# Design review: a helical minibinder for ARL8B-A

Target, ADP-ribosylation factor-like protein 8B-A: MLALINRLLDWFKSLFWKEEMELTLVGLQYSGKTTFVNVIASGQFSEDMIPTVGFNMRKLTKGNVTIKVWDIGGQPRFRSMWERYCRGVNAIVYMVDAADRDKVEASRNELHNLLDKPQLQGIPVLVLGNKRDLPSALDEKQLIETMNLAAIQDREICCYSISCKEKDNIDITLQWLIQHSKSRRS

Starting binder, 70 residues: GIEELRKRIREAEDGLEEAEEVLEKAEKDPGADKDDIKDLKTLIRMAKVFRKMFRERLKEAIEREAAANQ

Modelled complex:
Amino acid sequence: MLALINRLLDWFKSLFWKEEMELTLVGLQYSGKTTFVNVIASGQFSEDMIPTVGFNMRKLTKGNVTIKVWDIGGQPRFRSMWERYCRGVNAIVYMVDAADRDKVEASRNELHNLLDKPQLQGIPVLVLGNKRDLPSALDEKQLIETMNLAAIQDREICCYSISCKEKDNIDITLQWLIQHSKSRRS
Amino acid sequence: GIEELRKRIREAEDGLEEAEEVLEKAEKDPGADKDDIKDLKTLIRMAKVFRKMFRERLKEAIEREAAANQ
């Protein structure tokens, strides 16, 4: 049964990389962004460092999917520049360390500030609470409350509790992303 | 294209047939891992969603090709 489950998950991963899609993956440092990419790409992707002033951005490609990865914490100048790199993406994937309550509060503030930028209006957001394998991690309901996601009403927003370490809920994450690809006309 | 969509539909149908058979046997087995049963049910539900999506995309692709070839 476990071998079949893994085979089906690998099939979903293969479908994801065949979609035409551009994503921004953002979150505080150490939220699990790199681990997430390695999990969904099975460690096999092309990476470019994008030269910028004041922050590091990685452009990751595999198949027809581009993922722009960056940290939103730390430098004030970094925060003011990164909305430029979200322009025209299919979705924003926002990573949260759900096992560190102080980081969840900081992540809430950064998320709400991000989504106030007019350049990002209407872009769907997927909030991923990582590290659900840890006993201190907030569950999905707690994340929605603590991140004040109900206040976000000008766009589609979704929240999942995941574990990149144990590959928990990666399948529903991929399903959501595929449903928001450029291949979907609507 | 059309050929790729047919391949994806066939893959979903084959995977669903195997997964539903394994699930039926596992639900009758008191020794089966209940978390694995839950995970398999979720994957089956999702595979059905994608099969429907690919069937809809296939229908649209066939209609576009037919309109272009009038």

The site comprised the target's N-terminal helix, with its hydrophobic Leu4, Ile5, Leu8, Trp11, Phe12 and Leu15, the flanking Met1 and Glu19, and part of its C-terminal helix. The binder met it with two helices. Nothing was measured: all structures and outcomes are computed predictions. Each round mutated the template, the best design up to that point.

## Round 1: p.Val49Thr and p.Glu60Asp

In binder helix 2, Val49 grazed target Gln175, and Glu60 made no lasting contact. The variant's predicted affinity was higher than the template's, and both mutations were kept. Thr49 sat more closely against Gln175, Asp60 stayed free, and binder Arg8 lost its salt bridge to target Glu19. A hydroxyl may suit the glutamine, but neither mutation was tested alone.

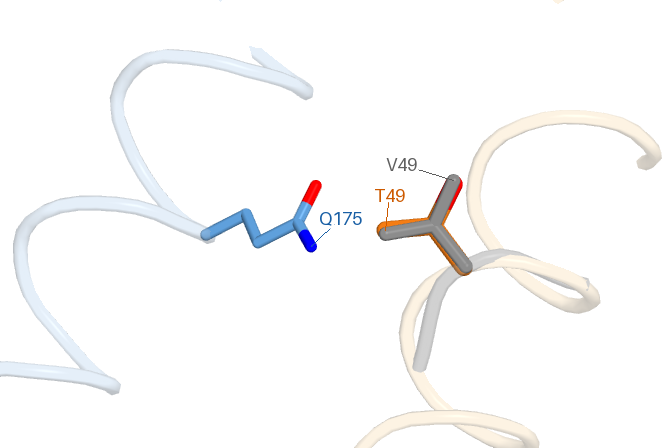
p.Val49Thr beside target Gln175, the old binder laid onto the new pose, with the old side chain gray, the new orange and target residues blue. The close-ups each come from a single predicted structure, whose polar contacts are dashed; a bond that most other predictions lack is treated as absent in the text.

## Round 2: p.Leu5Tyr

Binder Leu5, in helix 1, had no persistent target contact. The computed binding call was essentially no change, so the template stood. Tyr5 only brushed target Ser183, probably too little to matter.

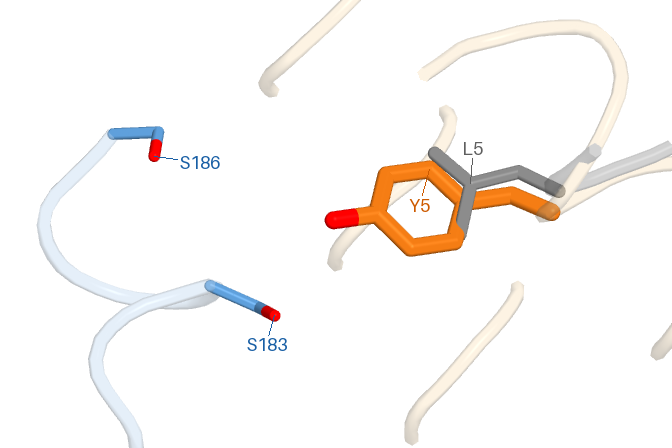
p.Leu5Tyr with target Ser183 and Ser186.

## Round 3: p.Asp36Tyr

Binder Asp36, in helix 2, lay against target Met1 and Ile5. The variant showed poorer predicted binding and was dropped. Tyr36 kept both contacts and hydrogen-bonded to the Met1 backbone, but binder Ala26 and Leu40 lost Met1. The bulky ring may have disturbed its neighbours' fit.

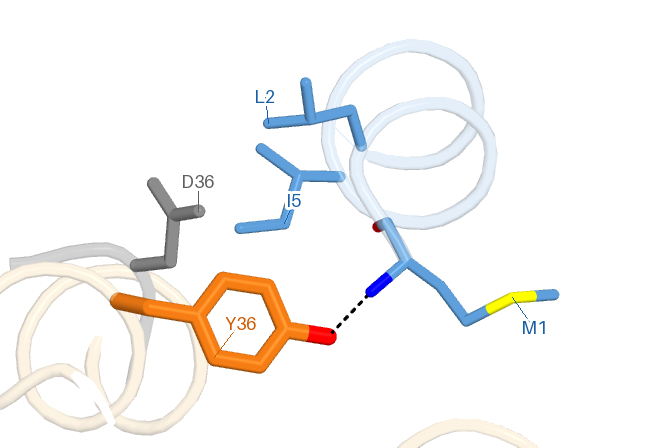
p.Asp36Tyr with target Met1, Leu2 and Ile5.

## Round 4: p.Leu43Gln and p.Phe50Trp

In binder helix 2, Leu43 touched target Ile5, Leu8 and Phe12, while Phe50 touched Phe12, Leu15, Gln175 and Ile178. In this model, the pair appeared to leave the binder far worse at binding, and it was discarded. No reliable pose emerged. Tryptophan may have been too large for the space between the target's helices, though Gln43 could also have contributed.

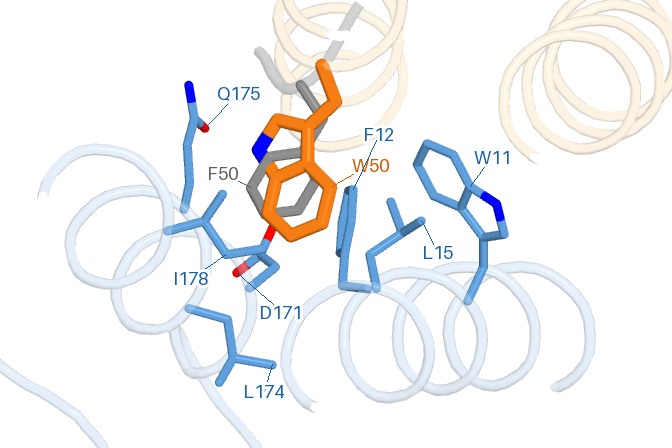
p.Phe50Trp with target Trp11, Phe12, Leu15, Asp171, Leu174, Gln175 and Ile178.

## Round 5: p.Ala26Met and p.Phe50Val

Binder Ala26, in helix 1, touched target Met1, and Phe50 spanned both target helices. The model expected binding to fall, so neither mutation was kept. Met26 still touched Met1, but Val50 lost Ile178 and only skimmed Phe12, Leu15 and Gln175. Binder Glu11 also lost its hydrogen bond to target Trp11. Valine probably underfilled the space, although its effect was not isolated.

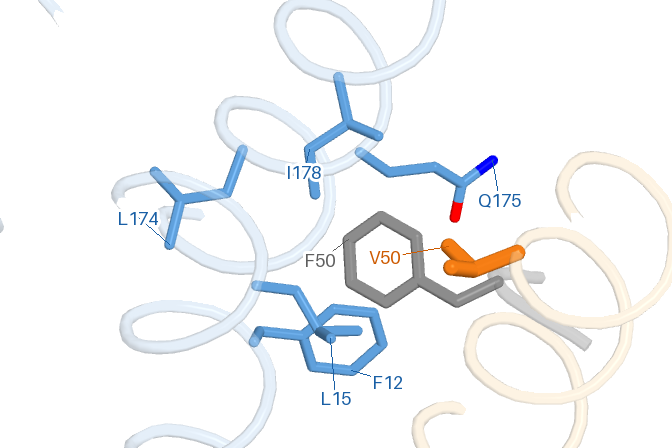
p.Phe50Val with target Phe12, Leu15, Leu174, Gln175 and Ile178.

## Round 6: p.Ala47Leu

Binder Ala47, in helix 2, scarcely reached target Phe12. Predicted affinity was higher, and the variant became the template. Leu47 nestled against target Leu8, Trp11 and Phe12, probably burying hydrophobic surface that alanine's methyl group had left uncovered.

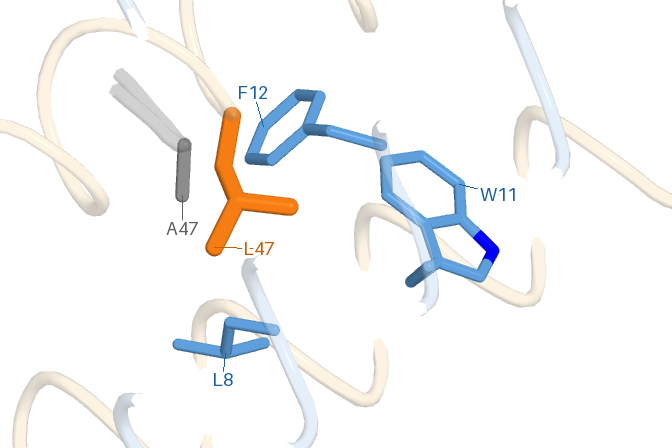
p.Ala47Leu with target Leu8, Trp11 and Phe12.

## Round 7: p.Glu18Ile

Binder Glu18, in helix 1, touched target Leu4 and formed a salt bridge with Arg7. The computed call was a loss of binding, and the template stood. Ile18 kept Leu4 but lost Arg7, suggesting that a purely hydrophobic side chain was a poor neighbour for the arginine.

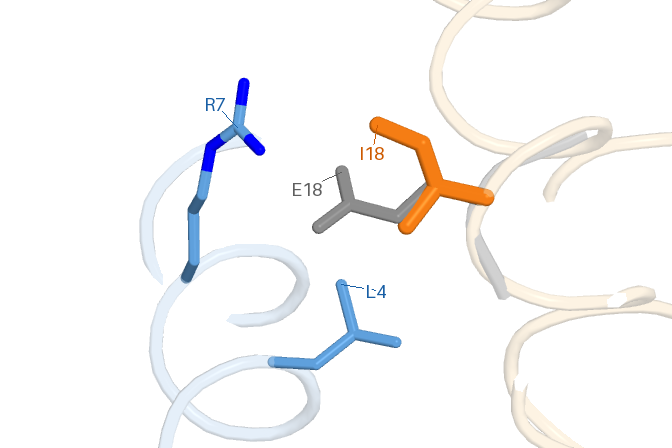
p.Glu18Ile with target Leu4 and Arg7.

## Round 8: p.Thr49Asn

Binder Thr49 now lightly touched target Gln175 and Gln179. The variant showed about the same predicted binding and was not adopted. Asn49 retained a light contact with Gln175, so either small polar residue seemed acceptable here.

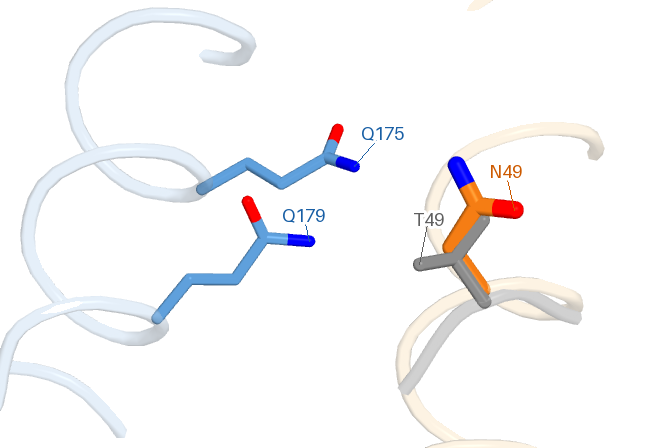
p.Thr49Asn with target Gln175 and Gln179.

## Round 9: p.Leu40Ile and p.Phe54Val

In binder helix 2, Leu40 rested against target Met1, Leu4 and Ile5, and Phe54 against Leu15. In this model, the pair appeared to weaken binding greatly, and it was dropped. The binder could not be placed with confidence. Both replacements are β-branched, which helices tolerate less well, and valine is much smaller than phenylalanine, so either could have been responsible.

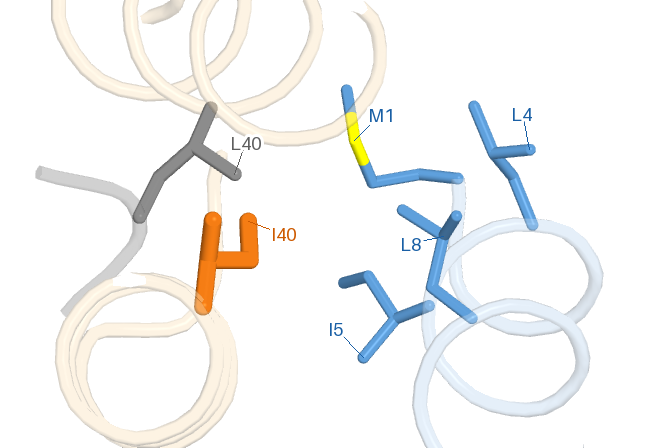
p.Leu40Ile with target Met1, Leu4, Ile5 and Leu8.

## Round 10: p.Val22Leu and p.Leu40Lys

Binder Val22, in helix 1, shared target Met1 and Leu4 with Leu40. The model expected binding to fall sharply, and the template stood. No dependable pose resulted. Lysine plausibly brought an unwelcome charge into a hydrophobic patch, though the larger Leu22 may also have crowded it.

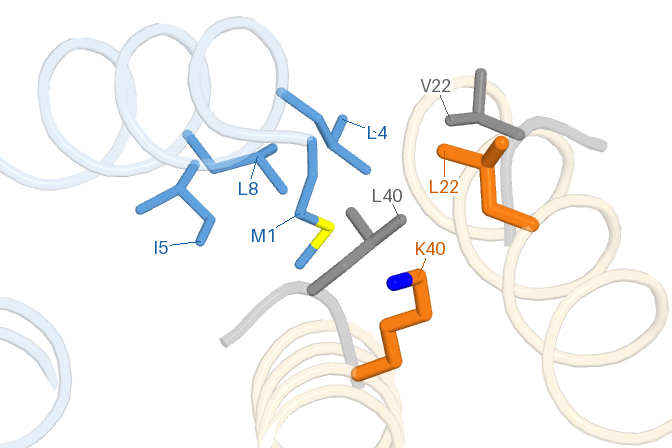
p.Leu40Lys and p.Val22Leu with target Met1, Leu4, Ile5 and Leu8.

## Round 11: p.Leu40Lys and p.Arg57Leu

Binder Leu40 covered the same patch, while Arg57, in helix 2, formed a salt bridge with target Glu19, hydrogen-bonded to Ser181 and touched Arg184. Predicted affinity was far lower, and both mutations were discarded. The pose was again uncertain. The recurrence cast suspicion on Lys40, but leucine also could not supply Arg57's polar bonds.

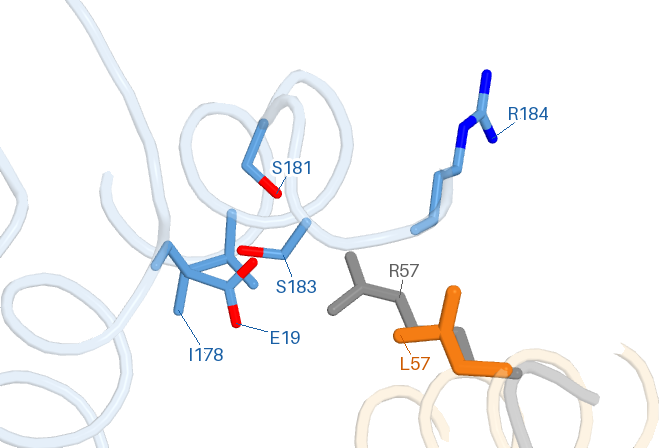
p.Arg57Leu, the variant laid onto the earlier design's pose, with target Glu19, Ile178, Ser181, Ser183 and Arg184.

## Round 12: p.Asp39Gln and p.Asp60Glu

In binder helix 2, Asp39 touched target Ile5, and Asp60 had no lasting partner. The computed binding call was a gain, and both mutations were kept. Gln39 still touched Ile5, and Glu60, the starting residue restored, remained free. Binder Arg8 regained its salt bridge to target Glu19 and moved away from the like-charged Lys18. Removing a negative charge near target Asp171 may have helped, but the contacts did not settle the cause.

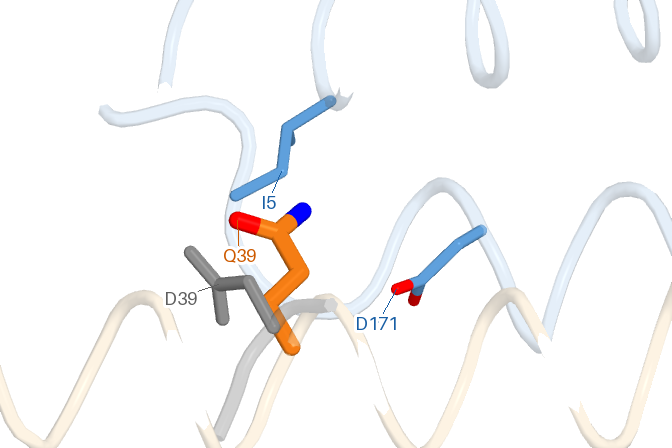
p.Asp39Gln with target Ile5 and Asp171.

## Round 13: p.Gly15Tyr, p.Thr42Arg and p.Leu43Asn

Binder Gly15, in helix 1, grazed target Leu8. In helix 2, Thr42 brushed target Asp171 and Ile172, and Leu43 touched Ile5, Leu8 and Phe12. The variant showed better predicted binding and became the template.

Tyr15 lay across target Leu4, Leu8 and Trp11. Arg42 formed a salt bridge with Asp171, hydrogen-bonded to Asn169 and touched Ile172. Asn43 kept Leu8 and hydrogen-bonded to Asp171. Added hydrophobic cover and partners for the aspartate probably outweighed the lost leucine contacts, but no single mutation could be credited. Position 43 evidently could accept a polar residue, at least in this company.

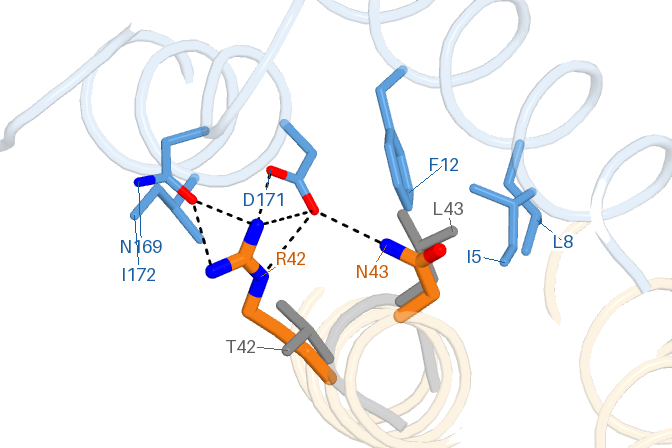
p.Leu43Asn and p.Thr42Arg with target Ile5, Leu8, Phe12, Asn169, Asp171 and Ile172.

## Round 14: p.Glu18Gln

Binder Glu18 still touched target Leu4 and paired with Arg7. In this model, the mutation appeared to leave binding much the same, so the template stood. Gln18 touched both only lightly, without a salt bridge. Together with round 7, this suggested that polarity or shape mattered more here than charge.

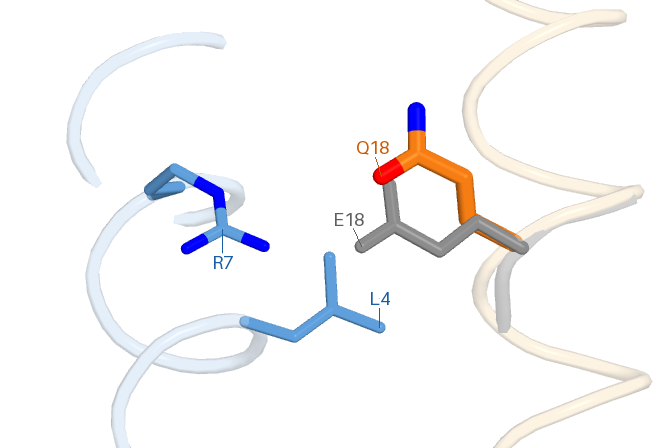
p.Glu18Gln with target Leu4 and Arg7.

## Round 15: p.Arg64Ala

Binder Arg64, late in helix 2, just reached target Ser186. The model expected binding to hold, and the mutation was not adopted. Ala64 made no lasting contact, implying that this peripheral touch contributed little.

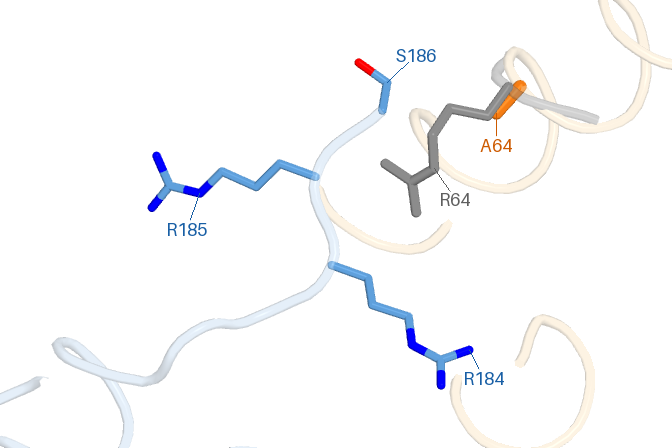
p.Arg64Ala with target Arg184, Arg185 and Ser186.

## Round 16: p.Glu11Asn

Binder Glu11, in helix 1, lay against target Trp11 and hydrogen-bonded to it. Predicted affinity was about the same, and the template stood. Asn11 kept the contact without the bond, while binder Met46 gained a backbone hydrogen bond to target Gln175. The Trp11 bond was apparently dispensable, or offset elsewhere.

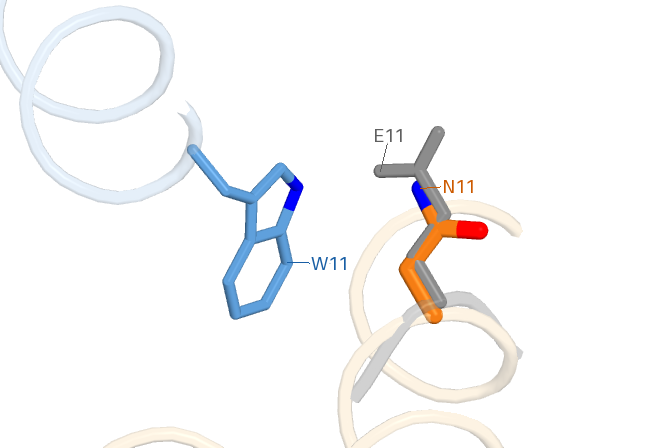
p.Glu11Asn with target Trp11.

## The final design

The best design overall came from round 13: GIEELRKRIREAEDYLEEAEEVLEKAEKDPGADKDDIKQLKRNIRMLKTFRKMFRERLKEAIEREAAANQ

It carried p.Gly15Tyr, p.Asp39Gln, p.Thr42Arg, p.Leu43Asn, p.Ala47Leu and p.Val49Thr. Its predicted binding was far better than the starting binder's, with a confidently modelled interface.

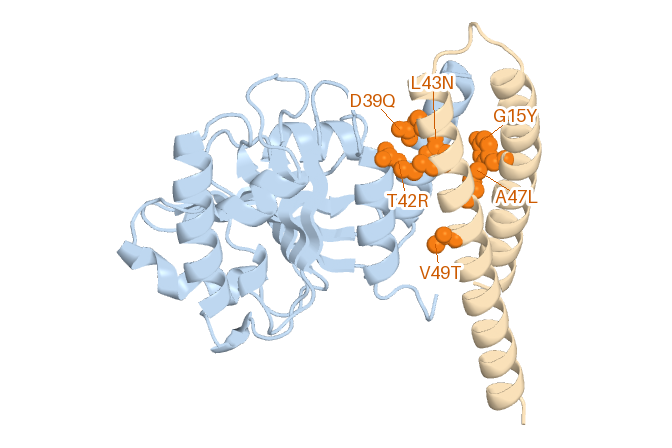
The whole final complex, target pale blue and binder pale orange, with side chains that differ from the start as orange spheres.

## What this target wants

The predictions favored well-fitted hydrophobic cover along the target's N-terminal helix. Binder Val22 and Leu40 covered target Met1 and Leu4, Tyr15 and Leu47 covered Leu8 and Trp11, Phe50 bridged the two target helices, and Phe54 met Leu15. Leu47 was the only predicted gain traced to a single mutation.

Around that core, they favored polar partners: binder Gln39, Arg42 and Asn43 for target Asp171, Arg57 for Glu19, glutamate or glutamine at 18 beside Arg7, and threonine or asparagine at 49 beside Gln175. Binder positions 5, 11 and 64 tolerated the substitutions tried.

They disfavored tyrosine at binder position 36 and isoleucine at 18. Replacing Leu40 or Phe50 also always lowered predicted binding, though only alongside other mutations, so both are best kept unless tested singly.